Mutations in a minibinder against a bacterial NifU domain protein

The target was the bacterial NIF system FeS cluster assembly NifU N-terminal domain-containing protein.

Target sequence: MSEDFDKAMDELQASVIEDARKIYSEKVIERWLNPKYMGEMENPQGYGKVTGTCGDTVQIFLRADNNKIIDARFITDGCATTIAAGCMACELAMGKPLKEAFKITKDIILEELGGLPEESIHCALLASDTERERCKV

Starting binder sequence: RRRLLRELRELLEKYRREFPEGGKFRDILIRVVRALEGKGVDVEDLSDEELIRRIMRAAERMSPREIRRLMMLIMYMAQQ

Backbone model:
């Protein structure tokens, strides 16, 4: 048995991605596999946490300077589409005034991701709701 | 890291309880074992429990990064 698991994982991942391309846009797959904004944040100025009816939880952390978002992070226990949606929510928030982040809607996230299957649309809503939650107070 | 191994075992046992034996979860387990041990490995006679044991045995030799990748891929396959 080979001790080089990087190669085994690359092969498994390539097979999984081949399946995923039948369902999801490249924008979704890219953000699922390389979620640029995934992680926690020390001393966030804004923090939101929402658990959807599916049981998935999204947490979003924001830091602003002079009323502009300079850092955004998210974590989730959700699926690939929830990861992609959370990443997009953070991406869209960067550089915006805090009050403008309220305007990042489910539909905006869906459009930027190139759409989602009907059964996954709730992931975009969960991400937008979490973004809006952290902007309250 | 022992915490990641515990998380992987918990993930696998969660799905084992959620899915009927011999169904979708078994297909995922076989796919993972073949990736880790080789495409030609004959696993058709192994129980889900033995497949999990093989995955955990391989994971003990994996880096934390590799374990996280494996969990991410397992979660994706299970949610499809």
């Amino acid at each position: 048995m080979s001790e080089d698991f990087d190669k085994a994982m690359d092969e498994l991942q390539a097979s999984v991605i081949e399946d995923a391309r039948k369902i999801y846009s490249e924008k979704v797959i890219e953000r699922w596999l390389n979620p640029k904004y995934m992680g926690e944040m020390e001393n966030p100025q804004g923090y939101g946490k929402v658990t959807g009816t599916c049981g998935d939880t999204v947490q979003i952390f924001l830091r602003a300077d002079n009323n502009k978002i300079i850092d955004a992070r998210f974590i989730t226990d959700g699926c690939a589409t929830t990861i992609a949606a959370g990443c997009m929510a953070c991406e869209l928030a960067m550089g915006k005034p805090l009050k403008e982040a309220f305007k990042i809607t489910k539909d905006i996230i869906l459009e930027e991701l190139g759409g989602l299957p009907e059964e996954s649309i709730h992931c975009a809503l969960l991400a937008s709701d979490t973004e809006r939650e952290r902007c309250k107070v | 890291r022992r915490r990641l191994l515990r998380e992987l075992r918990e993930l696998l046992e969660k799905y084992r309880r959620e899915f009927p034996e011999g169904g979708k979860f078994r297909d995922i387990l076989i796919r993972v074992v073949r990736a880790l041990e080789g495409k030609g490995v004959d696993v058709e006679d192994l129980s889900d429990e033995e497949l999990i044991r093989r995955i955990m045995r391989a994971a003990e030799r994996m880096s934390p990064r590799e374990i996280r990748r494996l969990m991410m891929l397992i979660m994706y396959m299970a949610q499809q």

All structures and effects on binding described here were computed, not measured.

The binder mutant M72R scored far below the starting design, which served as the baseline. M72, in helix 4, had rested against target W32 and L33, and a charged side chain plausibly suited that hydrophobic patch poorly. The mutant could not be placed reliably on the target, so its contacts remained uncertain.

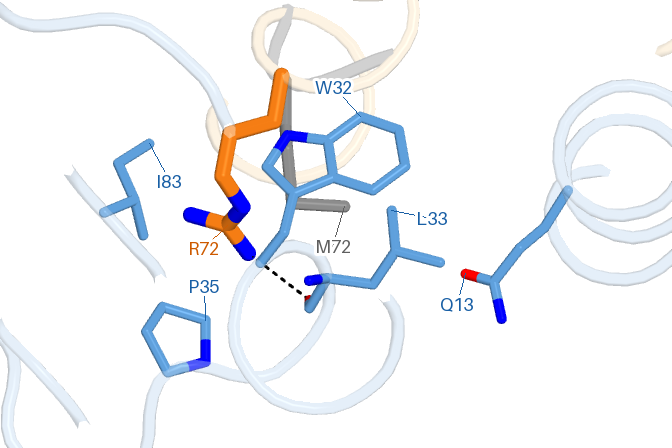
M72R near target W32 and L33, with the old side chain in gray, the new one in orange and target residues in blue. Dashes in these pictures mark polar contacts in a single prediction; a bond that most other predictions lack is treated as absent in the text.

With R61L, predicted affinity was also much lower. In helix 3 of the baseline, R61 formed a salt bridge with target E3 and lay against target F5. Leucine cannot pair with a carboxylate, which may account for the drop, although the modelled complex was again too uncertain to interpret.

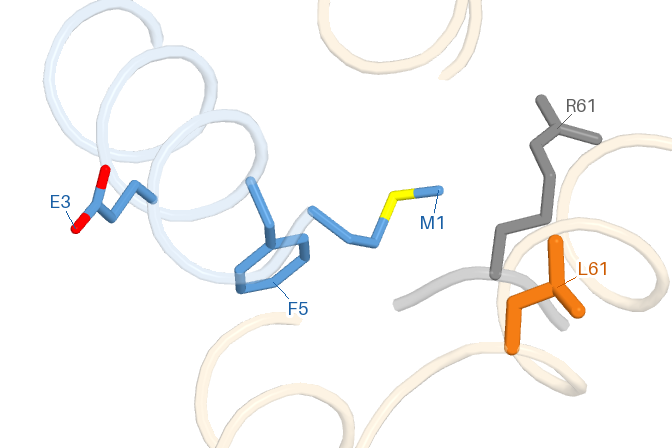
R61L with target M1, E3 and F5.

P20R+E21K was predicted to be harmful. Neither loop position made lasting contact with the target before or after mutation, yet binder A58 lost its packing against target F5, as did binder M62 against target M9. The contacts did not reveal how the loop changes were transmitted to the interface.

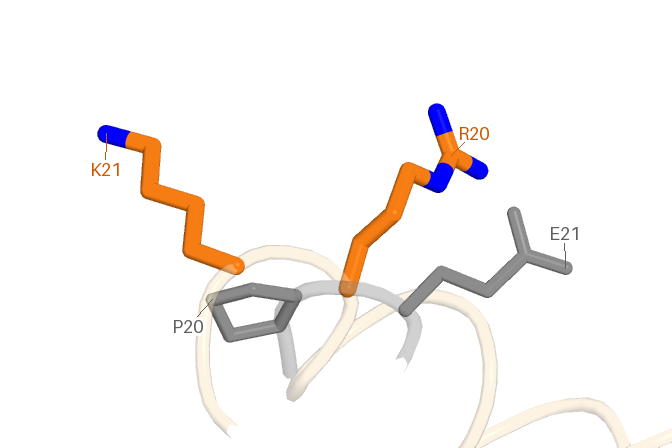
P20R+E21K, with no target residue near enough to be drawn.

L46A+M72R scored below the baseline, so the starting design was retained. Loop position 46 stayed off the interface with either side chain. Where M72 had packed against target W32 and L33, R72 hydrogen-bonded to the L33 backbone and lay against target P35 and I83. These contacts may have been a poor exchange for the methionine's hydrophobic packing, though a contribution from L46A could not be excluded.

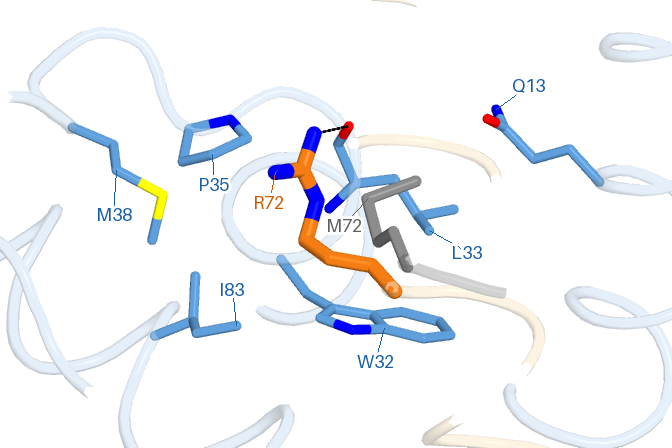
M72R in the double mutant, with target W32, L33, P35 and I83.

V32I+Y76W had higher predicted affinity and became the baseline. In helix 2, V32 had only grazed target L12, and I32 made no consistent contact. In helix 4, Y76 had touched target V16, A20, Y24, W32 and A80, whereas W76 lay against target Q13, W32 and L33. The binder also shifted on the target. Its R65 and E66 gained hydrogen bonds to target S2, and its R69 met target F5, while binder A35 left target L12 and binder A58 and R61 left F5. The broad indole ring may have suited the hydrophobic surface of target W32 and L33, but this mutant did not separate the two mutations.

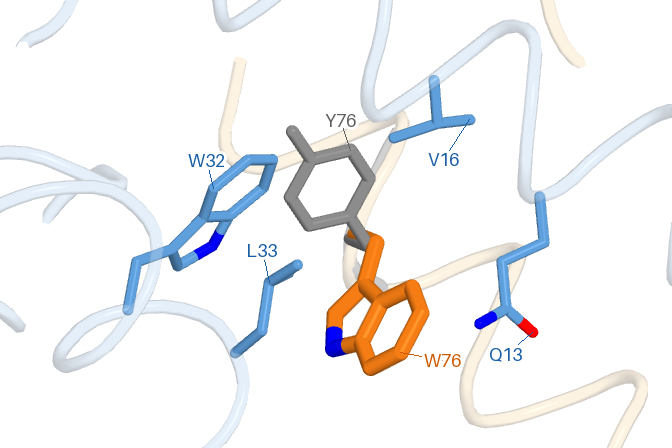
Y76W with target Q13, V16, W32 and L33, the previous binder superimposed on the new pose.

Q80L scored above this new baseline and was carried forward. At the binder's C terminus, Q80 had hydrogen-bonded to the backbone of target V16 and touched target W32. Leucine gave up that bond but nestled among target D19, A20, Y24 and W32, and binder A35 regained contact with target L12. A nonpolar side chain probably matched the alanine and aromatic rings lining this site better than an amide did.

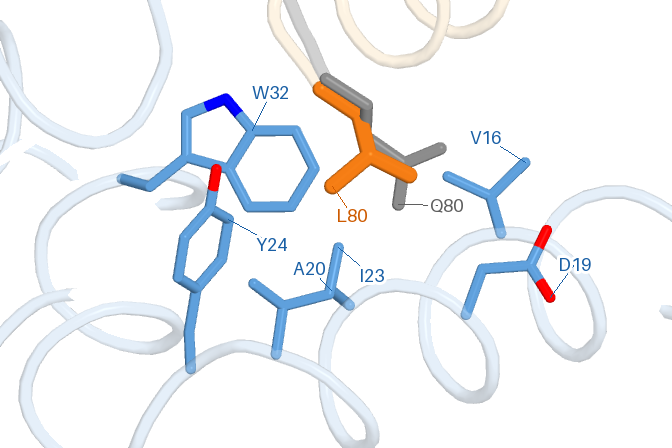
Q80L among target V16, D19, A20, Y24 and W32.

R17S was predicted to be harmless but offered no gain, and it was not kept. Neither arginine nor serine at this helix 1 position engaged the target, consistent with a side chain that mattered little to the interface.

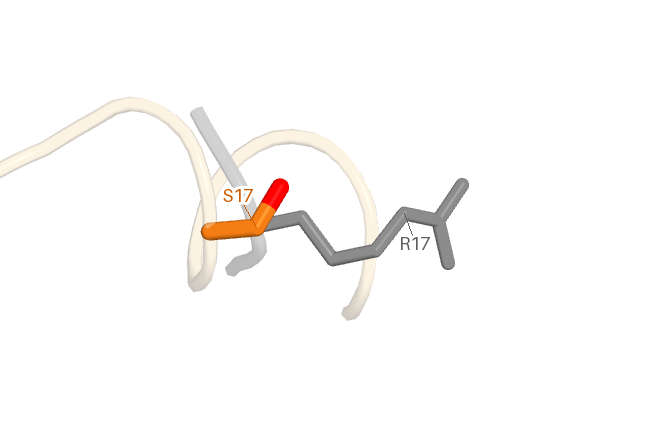
R17S, with no target residue within drawing range.

L46A alone left predicted affinity essentially unchanged, and the baseline stood. Shortening this loop side chain neither removed nor created a persistent contact with the target.

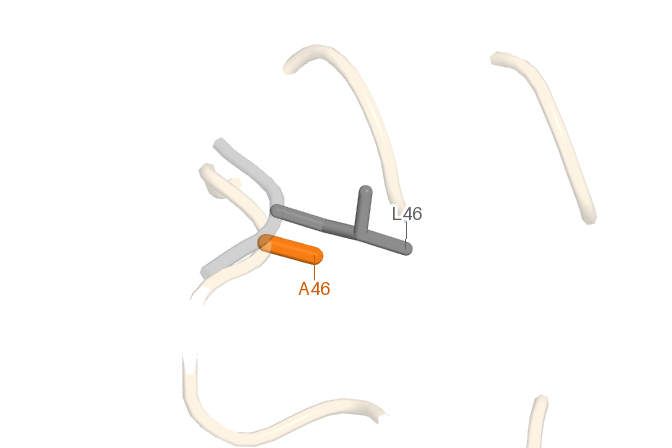
L46A, shown without target residues because none lay close by.

I32V+M72R scored about level with the baseline and was not adopted. Neither binder position held a stable target contact before or after the change. M72 no longer lay against target W32 and L33 as it had in the starting design, which probably explained why arginine was now tolerated. The apparently harmless return to valine also suggested that Y76W had supplied the earlier gain, although offsetting effects within this pair remained possible.

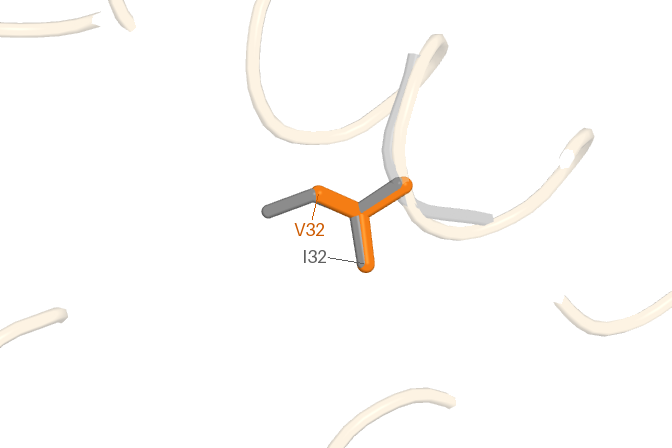
I32V, with no target residue close enough to appear.

Predicted affinity was lower for I28F. This helix 2 position had no sustained target contact in either form, but binder A35 separated from target L12 and binder L80 from target D19. The bulkier ring may have disturbed the binder's own packing and so affected the interface indirectly.

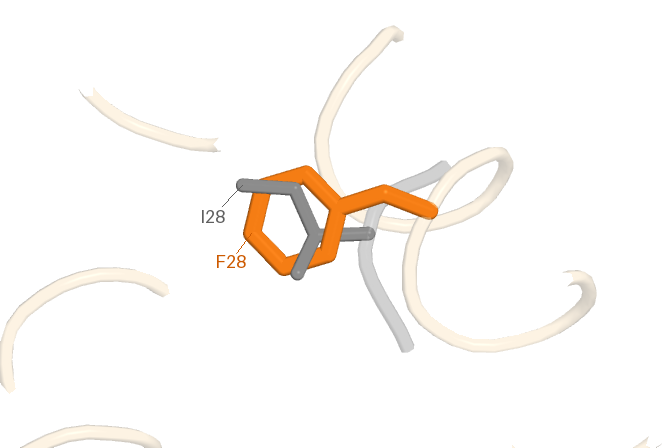
I28F, with no neighboring target residue to display.

W76M+L80M scored below the baseline. M76 kept target W32 and L33 and exchanged target Q13 for V16. M80 kept target D19 and A20 and reached target I23, but left the rings of target Y24 and W32. Nearby, binder Q79 lost its hydrogen bonds to target W32 and A80 and its packing against target I83, while gaining a backbone hydrogen bond to target Y24. Binder L36 picked up target M9, and binder E66 came close to the similarly charged target D6. The flexible methionines seemed to anchor the C terminus less well, though neither could be blamed individually.

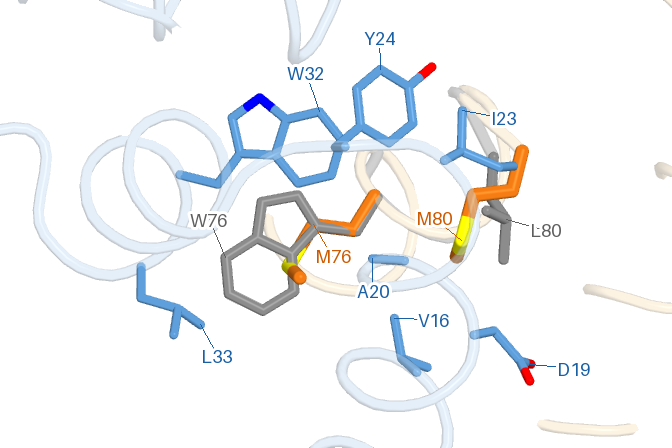
W76M+L80M with target V16, D19, A20, I23, Y24, W32 and L33, the previous binder overlaid on the new pose.

A35Y+Q79L was predicted to be very harmful. In helix 2, Y35 kept the alanine's contact with target L12 and added target E11. In helix 4, L79 preserved the glutamine's packing against target W32, C79 and I83 and its backbone hydrogen bond with target A80, but lost the hydrogen bond to W32. Binder L36 gained target M9, and binder L80 lost target D19. Either the missing polar bond or the bulk of the tyrosine could have been responsible.

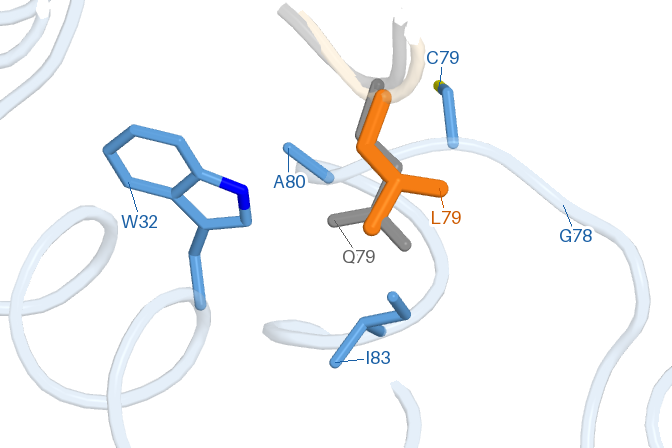
Q79L in the double mutant, with target W32, C79, A80 and I83.

For L80F, predicted affinity was much lower. F80 retained target A20, Y24 and W32, lost target D19, and reached target V16 and A80. At the same time, neighboring binder Q79 lost its backbone hydrogen bond with target A80 and its contact with target I83. The large, rigid ring appeared to crowd the glutamine out of place, suggesting that shape mattered here as well as hydrophobicity.

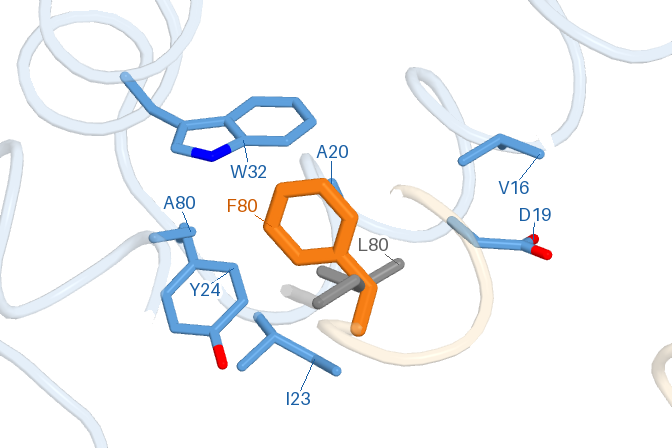
L80F among target V16, D19, A20, Y24, W32 and A80.

L73Y scored below the baseline. L73, in helix 4, had lain against target M9 and Q13. Tyrosine kept both, added target L12 and hydrogen-bonded to Q13. However, binder R69 lost its own hydrogen bond to Q13, and binder A35 and L80 parted from target L12 and D19, respectively. The larger side chain may have won its new contacts at the expense of existing ones.

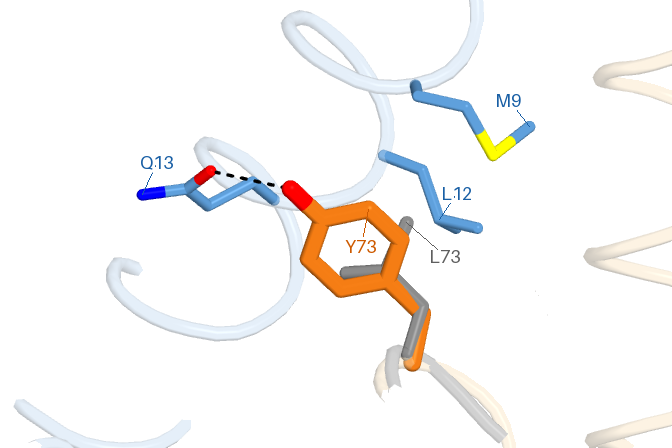
L73Y with target M9, L12 and Q13.

R69M was predicted to be harmful. Methionine preserved the packing of this helix 4 position against target F5 and M9, but could not reproduce the arginine's salt bridges to target D6 and D10 or its hydrogen bond to target Q13. Binder L36 gained target M9, while binder A35 lost target L12 and binder L80 lost target D19. This acidic stretch of target helix apparently favored a side chain with both a nonpolar stem and a positive tip.

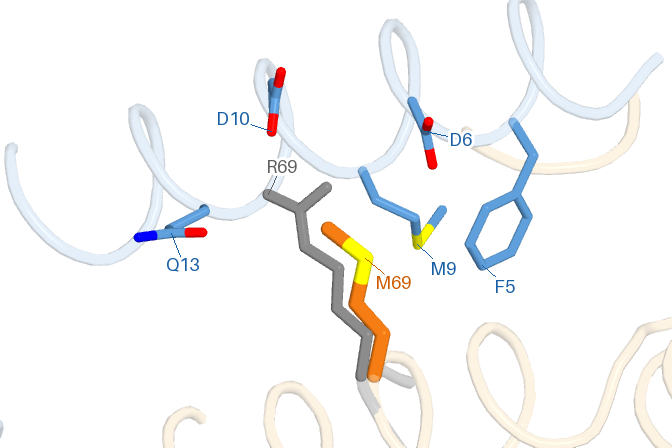
R69M with target F5, D6, M9, D10 and Q13.

Q79L on its own scored far below the baseline. Leucine retained target C79 and I83 and the backbone hydrogen bond with target A80, but lost both the hydrogen bond and the packing with target W32. Binder L80 also moved off target D19. Q79L was therefore sufficient for a large predicted loss without A35Y. The bond to W32 was absent from both leucine mutants, which pointed to the glutamine amide as the important feature.

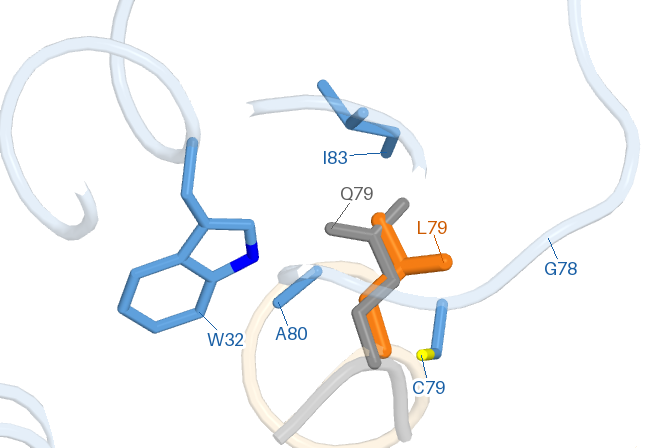
Q79L alone, with target W32, G78, C79, A80 and I83.

The best design overall carried V32I+Y76W+Q80L. Its predicted affinity was much higher than that of the starting design, and its interface was modelled with confidence.

Final binder sequence: RRRLLRELRELLEKYRREFPEGGKFRDILIRIVRALEGKGVDVEDLSDEELIRRIMRAAERMSPREIRRLMMLIMWMAQL

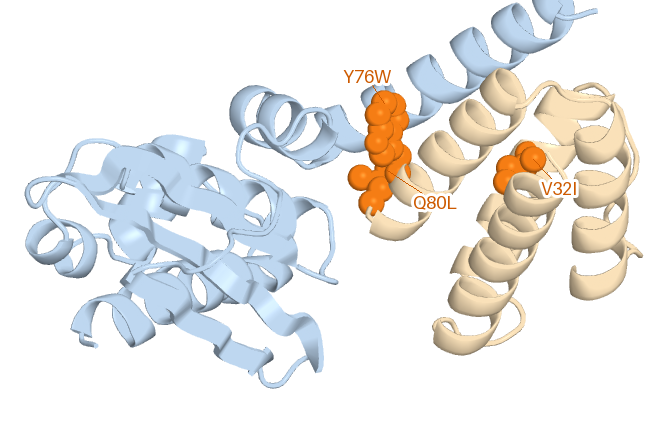
The final complex, with the target in pale blue, the binder in pale orange and the side chains changed by V32I+Y76W+Q80L as orange spheres.

Taken together, the predictions favored an interface carried by the binder's helix 4 and C terminus. Around target W32, they favored tryptophan at binder position 76, a hydrogen-bonding glutamine at 79, and a medium-sized, branched hydrophobic residue, leucine, at 80. Along the target's N-terminal helix, they favored arginine at binder position 69 to pair with target D6 and D10, and leucine over tyrosine at 73. In the final model, binder R31 and R65 added salt bridges to target D19 and D6, respectively. Binder L36, M62 and E66 covered target F5, and binder A35 and M77 met target L12.

The predictions argued against replacing binder R69 or Q79 with nonpolar residues, placing aromatic rings at binder positions 28, 73 or 80, using methionine at both 76 and 80, and making loop positions 20 and 21 both basic. R61L and M72R were costly in the starting pose, where those positions touched the target, although neither was part of the final interface. Added contacts did not raise predicted affinity when they came with the loss of the polar bonds made by binder R69 or Q79.